# Side-chain changes in a nanobody against a RelE/ParE family toxin

Our target was a bacterial RelE/ParE family toxin from a type II toxin-antitoxin system: MQNVVFYKTPEGKSEIIEFLDDLQGRVETDKNARILREKMISYMKALACYGTRIGRPRVKHLEGDLWELRVLRYRVLFFCRKNGEIVLLHCFLKKSQKTPRRELAKAKRNRNDYIERFGS

We began with this nanobody, numbered sequentially along the chain rather than by an antibody scheme: QVQLQESGGGLVQAGGSLRLSCTTSGFTERLYTVSWFRQAPGEEREFVGRIYLYDGTTRYADSVKGRFTISRDNAKNTFYLQMNSLKTEDTAVYYCAAFDFVTLGSYWGQGTQVTVSS

Here is the predicted structure of the unmutated complex.
Amino acid sequence: MQNVVFYKTPEGKSEIIEFLDDLQGRVETDKNARILREKMISYMKALACYGTRIGRPRVKHLEGDLWELRVLRYRVLFFCRKNGEIVLLHCFLKKSQKTPRRELAKAKRNRNDYIERFGS
Amino acid sequence: QVQLQESGGGLVQAGGSLRLSCTTSGFTERLYTVSWFRQAPGEEREFVGRIYLYDGTTRYADSVKGRFTISRDNAKNTFYLQMNSLKTEDTAVYYCAAFDFVTLGSYWGQGTQVTVSS
Repeated sequence: MQNVVFYKTPEGKSEIIEFLDDLQGRVETDKNARILREKMISYMKALACYGTRIGRPRVKHLEGDLWELRVLRYRVLFFCRKNGEIVLLHCFLKKSQKTPRRELAKAKRNRNDYIERFGS
Repeated sequence: QVQLQESGGGLVQAGGSLRLSCTTSGFTERLYTVSWFRQAPGEEREFVGRIYLYDGTTRYADSVKGRFTISRDNAKNTFYLQMNSLKTEDTAVYYCAAFDFVTLGSYWGQGTQVTVSS
């Protein structure tokens, strides 16, 4: 069992937690929000159990220590710390064949901030 | 386990004011937001407003902006919804909900009735 945590800015803000909370507010009236939220939580729990051994197609290696969790049309970028902890960094809606460079850059900025404050 | 209890509902005349309370208990340090929702008979539940616990910022539905204010009493783990300039359209059961960032789930109160008479 691996520890899965959400990246939070120094102020305590988490993009991914806010995204999940916004989905929860819509589950009674939006079937797609309900399904997406259920699958994201299920896949994050699987990540806690198996790490990157979940394997393709749900988990894909990007570069170095960066990975991608694939949930329907959404992608959750994460990195693995040396101690085995998994840090969820950034979530976005995939609209193209490739992960846009701006989304990867955002995940890298969040990873660098996390490492600066808590170590690699 | 987080428990929520709303109170403060009642009958009020249009143009009047009412303050609702949401008292939280349990493992409240794990909460990310507290939100207010409302539901009128025969209608879908509607978002009213939210407070983010990490910095105290608030967000409101357009239908209540400028009339409703959310605040927090840290000493009692109580959240307030101050409702001013009430309209008959505000008549509903009001619910508070809290989002737990550890379980990724929400906890809901049982609701409190607000009735605005003309």

Every structure and binding effect here was computed, and none was measured in an experiment.

## Phe99 to Lys

Versus the starting sequence, Phe99 to Lys was predicted to bind worse. Phe99, in the binder's CDR3, had rested against Ile17, Leu20 and Asp21 on a target helix, while the lysine mutant could not be placed reliably. A positive charge near an aspartate might sound attractive, but it probably could not replace a ring covering two hydrophobic side chains.

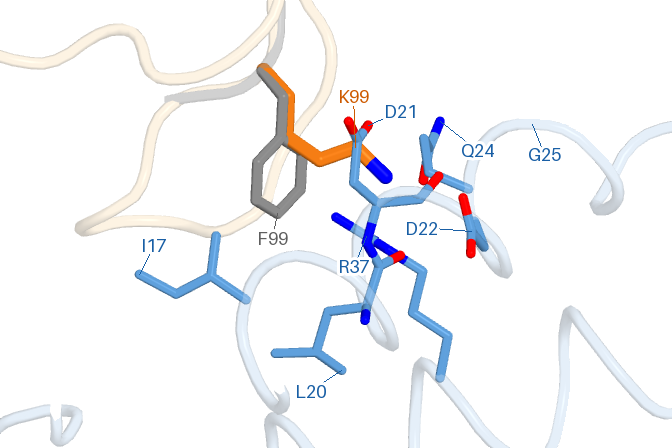
Phe99 to Lys overlaid on the parent pose, with the old side chain gray, the new one orange, and target residues including Ile17, Leu20 and Asp21 blue. These views use one predicted model apiece and draw its polar contacts as dashes; the text goes by what most predictions agree on, which may be fewer bonds.

## Tyr54 to Phe and Phe99 to Gly

With Tyr54 to Phe and Phe99 to Gly installed, the nanobody was modelled as an inferior binder. Tyr54, in CDR2, had lain against the target's Gly12 and Lys13 and hydrogen-bonded to its Glu18. The mutant lacked both that hydroxyl and the ring at 99, and no dependable pose emerged. We could not divide the blame between the mutations.

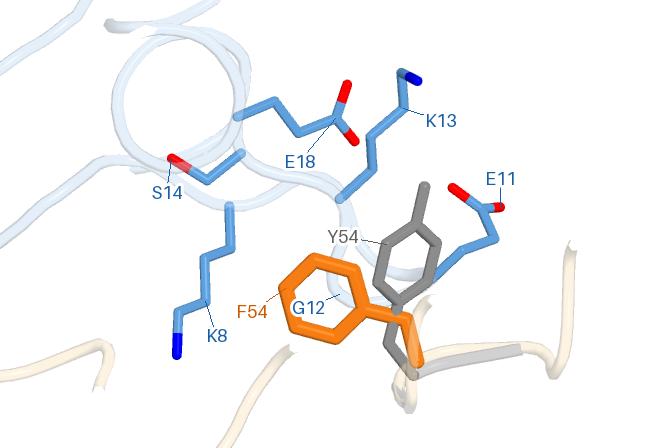
Tyr54 to Phe overlaid on the parent pose, near target Gly12, Lys13 and Glu18.

## Gly105 to Thr

After Gly105 to Thr, the binder was predicted to bind far tighter, and this mutant became the parent sequence. The contacts did not explain the gain. This CDR3 position only grazed the target's Arg37 before and after, and the binder's Ser106 lost its contact with target Gln24. Threonine allows less backbone freedom than glycine, so perhaps it steadied the loop.

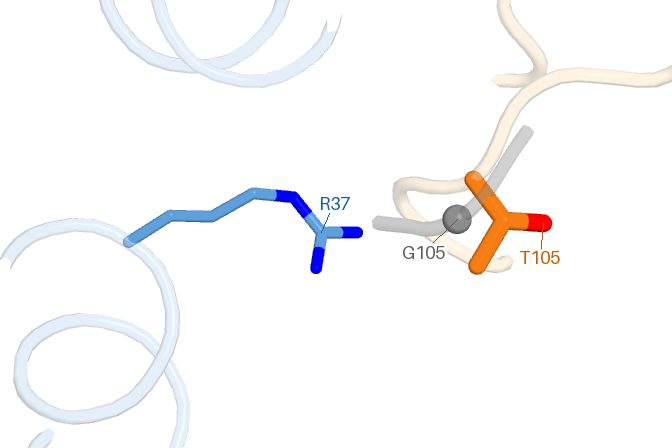
Gly105 to Thr beside target Arg37.

## Tyr54 to Trp and Arg59 to Leu

For the mutant with Tyr54 to Trp and Arg59 to Leu, computed binding was far worse than for the new parent sequence. Both positions lay in CDR2, where Tyr54 had met the target's Gly12, Lys13 and Glu18, and Arg59 had merely brushed its Asp22. With no trustworthy pose for the mutant, this pair alone could not tell us which change mattered.

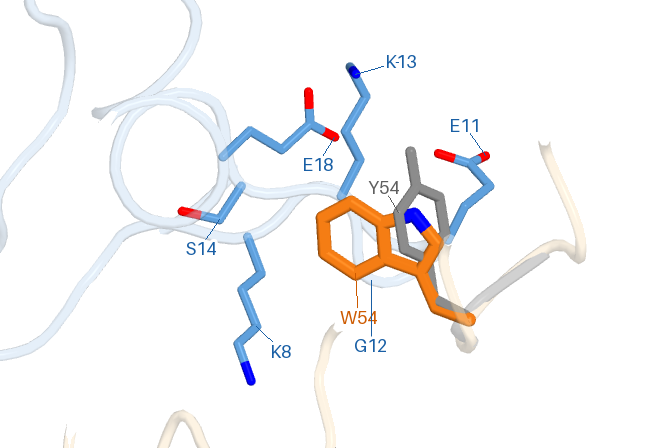
Tyr54 to Trp from the double mutant, overlaid on the parent pose near target Gly12, Lys13 and Glu18.

## Tyr54 to Trp

Tyr54 to Trp was then tried alone, and binding dropped steeply, according to the model. Again there was no convincing pose. So the tryptophan was enough to do harm without any change at binder position 59, possibly because its larger ring fitted poorly against the target loop around Gly12.

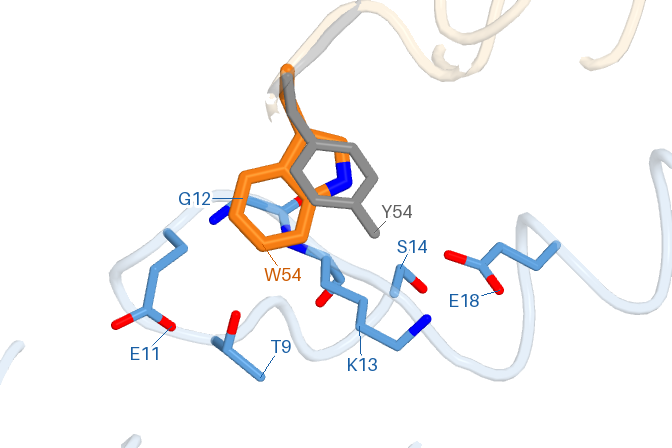
Tyr54 to Trp overlaid on the parent pose, near target Glu11, Gly12 and Lys13.

## Phe101 to Glu

Versus the parent sequence, Phe101 to Glu was predicted to bind far better, and it was carried forward alongside Thr105. The CDR3 phenylalanine had leaned on the target's Ile17. Glutamate kept that contact and added a salt bridge to target Lys8, while the binder's Ser106 regained target Gln24. The likely lesson was that glutamate's methylene groups supplied enough packing while its carboxylate reached a charge the ring had left unpaired.

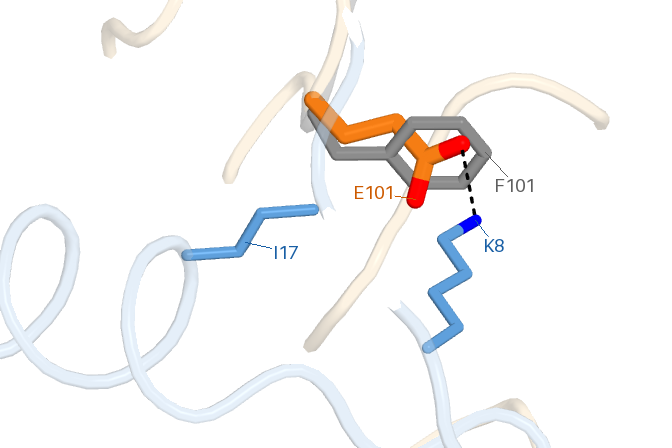
Phe101 to Glu with target Lys8 and Ile17.

## Tyr54 to Arg

With Tyr54 to Arg installed, the nanobody came out a far inferior binder in the prediction. In the current parent sequence, the tyrosine lay along the target's Glu11, Gly12 and Lys13. Arginine gave up that packing and brought its positive charge close to target Lys8. Lost packing and repulsion plausibly both contributed.

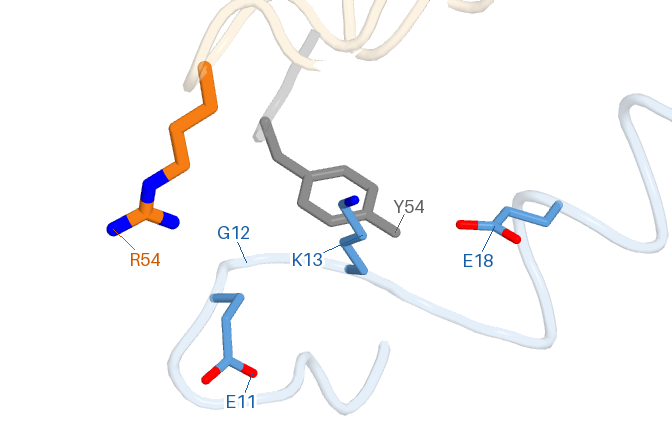
Tyr54 to Arg with target Glu11, Gly12, Lys13 and Glu18.

## Thr103 to Ile and Ser106 to Tyr

After Thr103 to Ile and Ser106 to Tyr, the binder was expected to bind tighter, and both CDR3 mutations joined the parent sequence. Thr103 had made no lasting contact, and isoleucine only skimmed the target's Arg37. Where Ser106 had touched just target Gln24, tyrosine covered Gln24 and Gly25 and hydrogen-bonded to both the backbone and side chain of Asp21.

Hydrogen bonds also appeared from binder Tyr32 to the backbone of target Gly12, and from binder Thr105 to target Gln24. The contacts pointed toward the new tyrosine, but neither mutation was made alone, so the gain belonged to the pair.

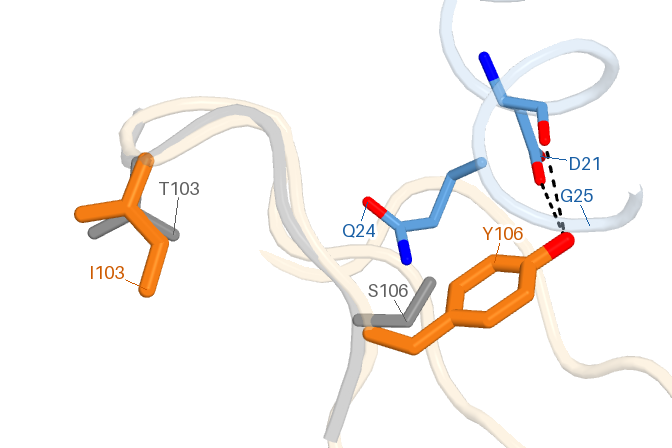
Ser106 to Tyr and Thr103 to Ile, with target Asp21, Gln24 and Gly25.

## Tyr106 to Gln

For the Tyr106 to Gln mutant, the modelled interface bound far worse. Glutamine still hydrogen-bonded to the target's Asp21 side chain and touched Gln24, but it lost the Asp21 backbone and Gly25. The binder's Thr105 also lost its bond to target Gln24. A polar tip was apparently insufficient without the reach and flat surface of the ring.

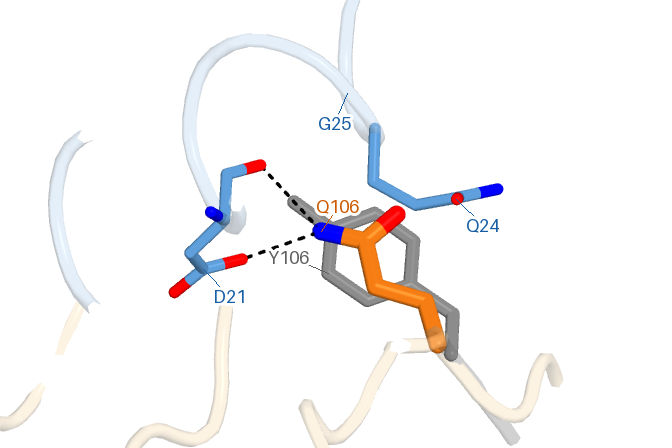
Tyr106 to Gln with target Asp21, Gln24 and Gly25.

## Tyr52 to Pro

Tyr52 to Pro was tried, and binding held about steady in the model, leaving the parent sequence unchanged. This CDR2 tyrosine had rested on the target's Glu18, whereas proline made no persistent contact. The binder's Tyr54 also slipped away from target Glu11. Neither contact seemed to be worth much, a reminder that a residue can touch the target without being essential.

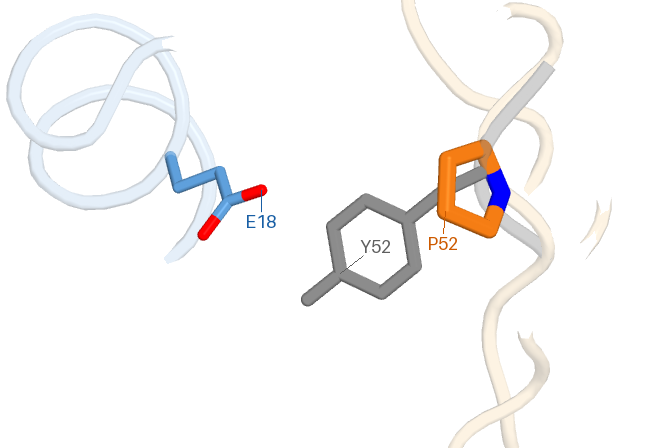
Tyr52 to Pro beside target Glu18.

## Tyr54 to Leu and Tyr106 to His

Versus the parent sequence, Tyr54 to Leu with Tyr106 to His was predicted to bind far worse. One tyrosine had covered the target loop from Glu11 to Lys13, and the other had held the target helix at Asp21, Gln24 and Gly25. With smaller residues at both sites, the pose was too uncertain for us to read new contacts or separate the effects.

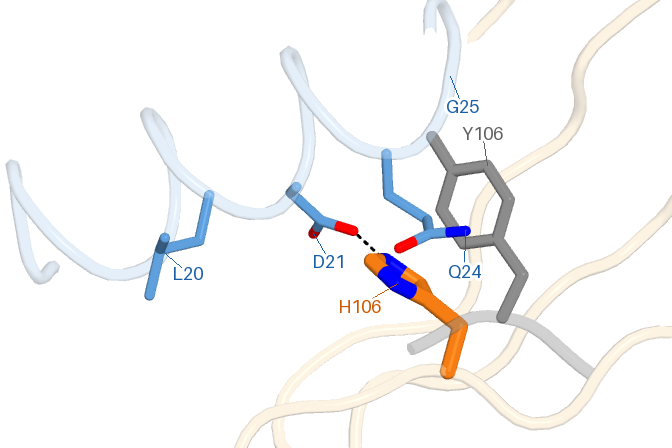
Tyr106 to His with target Leu20, Asp21, Gln24 and Gly25.

## Phe99 to Lys in the current parent sequence

With Phe99 to Lys installed in this later background, the nanobody was computed to be a far inferior binder. The ring had by now spanned the target's Ile17, Leu20, Asp21 and Gln24, and lysine once more yielded no reliable placement. The contacts acquired elsewhere evidently could not make up for a charge at this largely nonpolar spot.

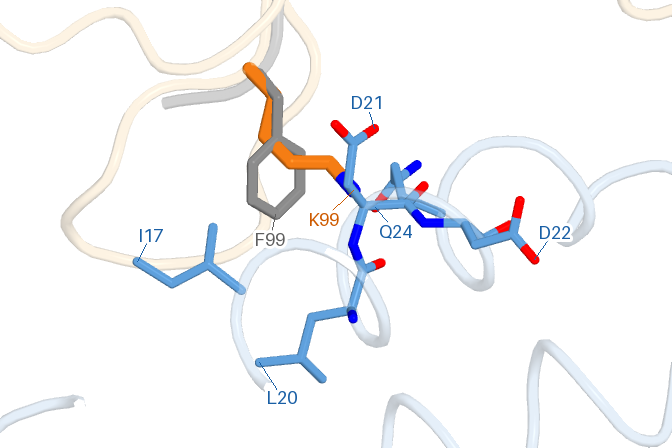
Phe99 to Lys overlaid on the parent pose, near target Ile17, Leu20, Asp21 and Gln24.

## Tyr32 to Lys

After Tyr32 to Lys, the binder was predicted to bind much more loosely. Tyr32, in CDR1, had done two jobs, hydrogen-bonding to the target backbone at Gly12 and Ser14 and packing against Ile17 and Glu18. Lysine touched only target Lys8 and Ile17, and the salt bridge from binder Arg50 to target Asp21 disappeared as well. A flexible chain probably could not tie the target's loop and helix together as the tyrosine had.

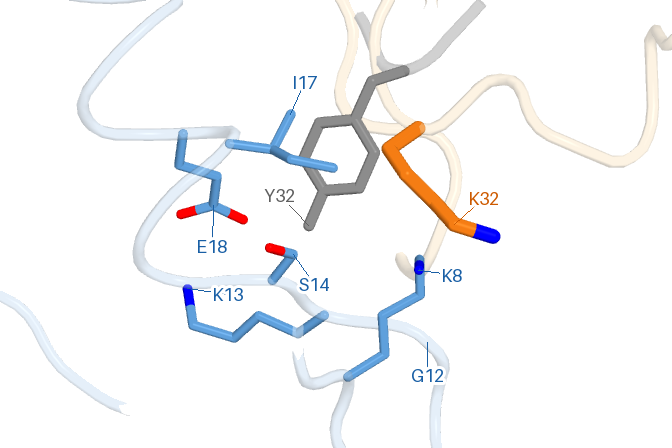
Tyr32 to Lys with target Lys8, Gly12, Ser14, Ile17 and Glu18.

## Tyr32 to His and Phe99 to Asn

For the mutant with Tyr32 to His and Phe99 to Asn, predicted binding was far worse. Histidine kept the target's Ile17 but lost Glu18 and the backbone hydrogen bonds. Asparagine exchanged the phenylalanine's broad packing for a hydrogen bond to target Asp21. Meanwhile, binder Arg50 lost its salt bridge to that aspartate, and binder Tyr106 lost its bond to the backbone there. Either mutation, or both, could have been responsible.

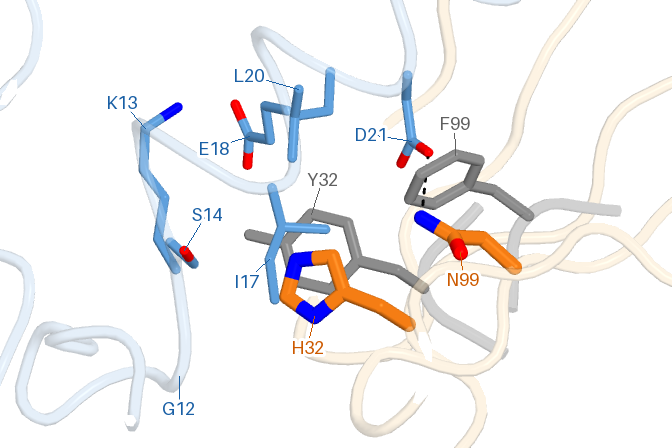
Tyr32 to His and Phe99 to Asn, with target Gly12, Ser14, Ile17, Leu20 and Asp21.

## Thr33 to Ser and Tyr106 to Arg

Thr33 to Ser and Tyr106 to Arg were tried together, and modelled binding dropped. In CDR1, serine kept threonine's hydrogen bond to the target's Asp21 but not its packing. Arginine formed a salt bridge with that aspartate, still bonded to its backbone and touched target Gln24, but no longer covered Gly25. The new charge pair apparently did not repay the combined losses, which included the bond from binder Thr105 to target Gln24.

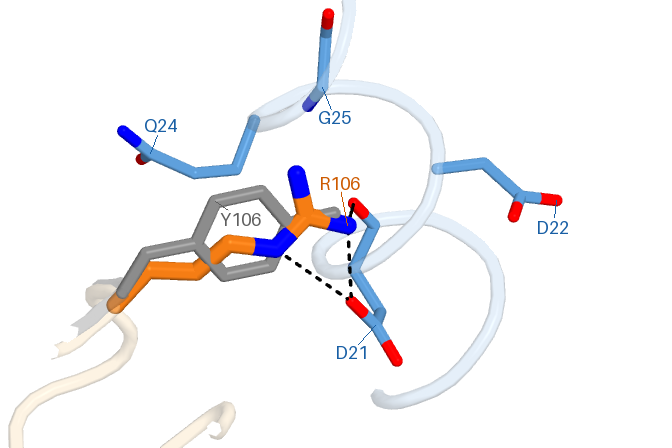
Tyr106 to Arg with target Asp21, Asp22, Gln24 and Gly25.

## Tyr54 to Phe and Tyr106 to Val

Versus the parent sequence, Tyr54 to Phe with Tyr106 to Val was computed to bind far worse, and no credible pose was found. Valine's short side chain could not have supplied Tyr106's hydrogen bonds to the target's Asp21. Phenylalanine preserved the ring that had met target Glu11, Gly12 and Lys13, but we could not assume that change was harmless.

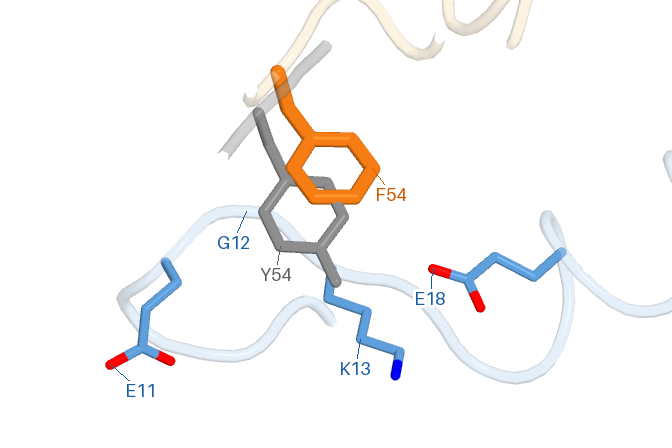
Tyr54 to Phe from the double mutant, with target Glu11, Gly12, Lys13 and Glu18.

## Tyr32 to Gln and Tyr54 to Glu

With Tyr32 to Gln and Tyr54 to Glu installed, the nanobody was predicted to be a much poorer binder. Both tyrosines had engaged the target loop around Gly12, and without them the binder's position was uncertain. Besides removing two rings, the mutations put an acid where target Glu11 and Glu18 might have repelled it.

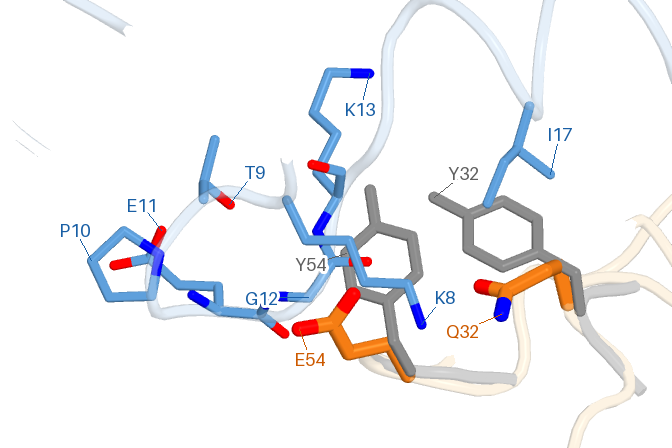
Tyr32 to Gln and Tyr54 to Glu overlaid on the parent pose, near target Glu11, Gly12, Lys13 and Ile17.

## Tyr54 to Phe

After Tyr54 to Phe alone, the binder was expected to bind far more loosely. The ring still met the target's Gly12 and Lys13 but left Glu11. Hydrogen bonds from binder Tyr32 to target Gly12 and from binder Thr105 to target Gln24 also went, although Tyr32 gained one to target Glu18.

So the hydroxyl seemed to matter, yet the contacts did not fully say why. It made no steady hydrogen bond to the target in this parent sequence, and Tyr52 to Pro had removed the same Glu11 contact at no evident cost.

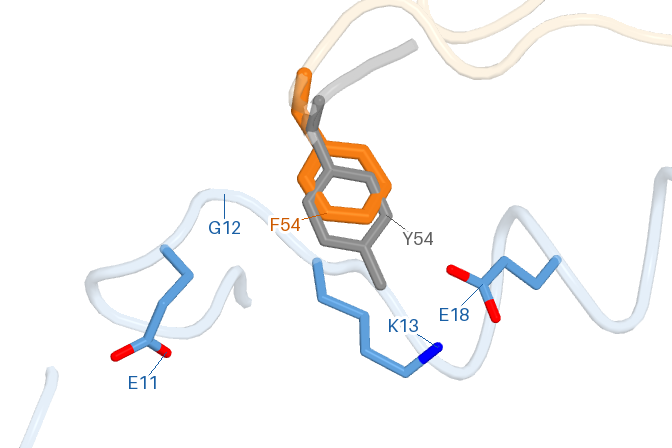
Tyr54 to Phe with target Glu11, Gly12, Lys13 and Glu18.

## Leu104 to Gly

For the Leu104 to Gly mutant, the interface was predicted to bind far worse. This CDR3 leucine had nestled among the target's Phe6, Leu20 and Ile41, with its backbone hydrogen-bonded to target Arg37. Glycine lost that bond and made only glancing contact with target Ile41 and Lys45. Removing the side chain presumably uncovered the hydrophobic patch and may have loosened the loop too.

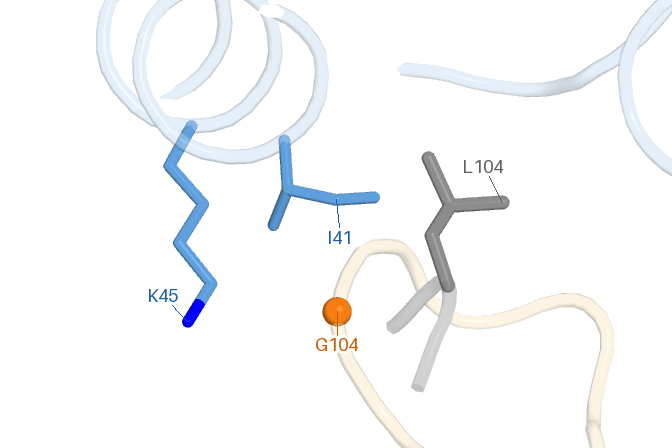
Leu104 to Gly, with the parent binder overlaid on the mutant pose near target Ile41 and Lys45.

## Gly105 to Thr, Phe101 to Glu, Thr103 to Ile and Ser106 to Tyr together

The best design carried these four CDR3 mutations, had a confidently modelled interface, and was predicted to bind far better than the starting nanobody: QVQLQESGGGLVQAGGSLRLSCTTSGFTERLYTVSWFRQAPGEEREFVGRIYLYDGTTRYADSVKGRFTISRDNAKNTFYLQMNSLKTEDTAVYYCAAFDEVILTYYWGQGTQVTVSS

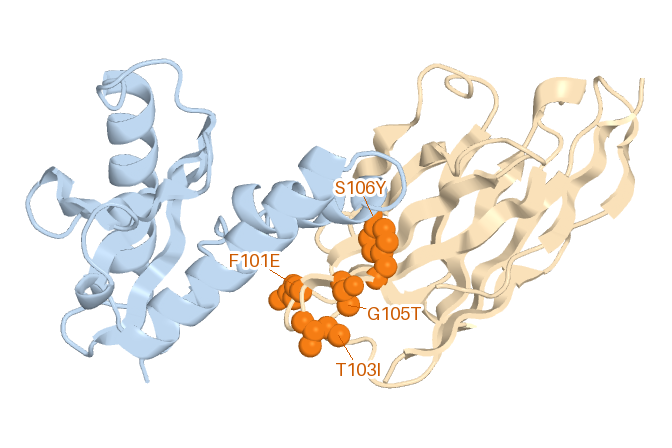
The whole final complex, with the target pale blue, the binder pale orange, and side chains that differ from the start as orange spheres.

So what did this target want from a binder? The predictions favored hydrophobic cover, with the binder's Phe99 over target Ile17 and Leu20, and its Leu104 among target Phe6, Leu20 and Ile41. Around these they favored tyrosines: binder Tyr32 bonding to the target backbone at Gly12 and Ser14, binder Tyr54 lying along the same loop, and binder Tyr106 holding target Asp21, Gln24 and Gly25.

They also favored glutamate at binder position 101, facing target Lys8, and threonine over glycine at binder position 105. The binder's Arg45, Arg50 and Arg59 paired with the target's acidic Glu28, Asp21 and Asp22, though their separate worth went untested, as did that of binder Thr33 and Ile103. The binder's Tyr52 appeared dispensable.

What the predictions disfavored in the binder was lysine at 32 or 99, loss of the side chain at 104, glutamine in place of the ring at 106, and every replacement tried for Tyr54, even one as close as phenylalanine.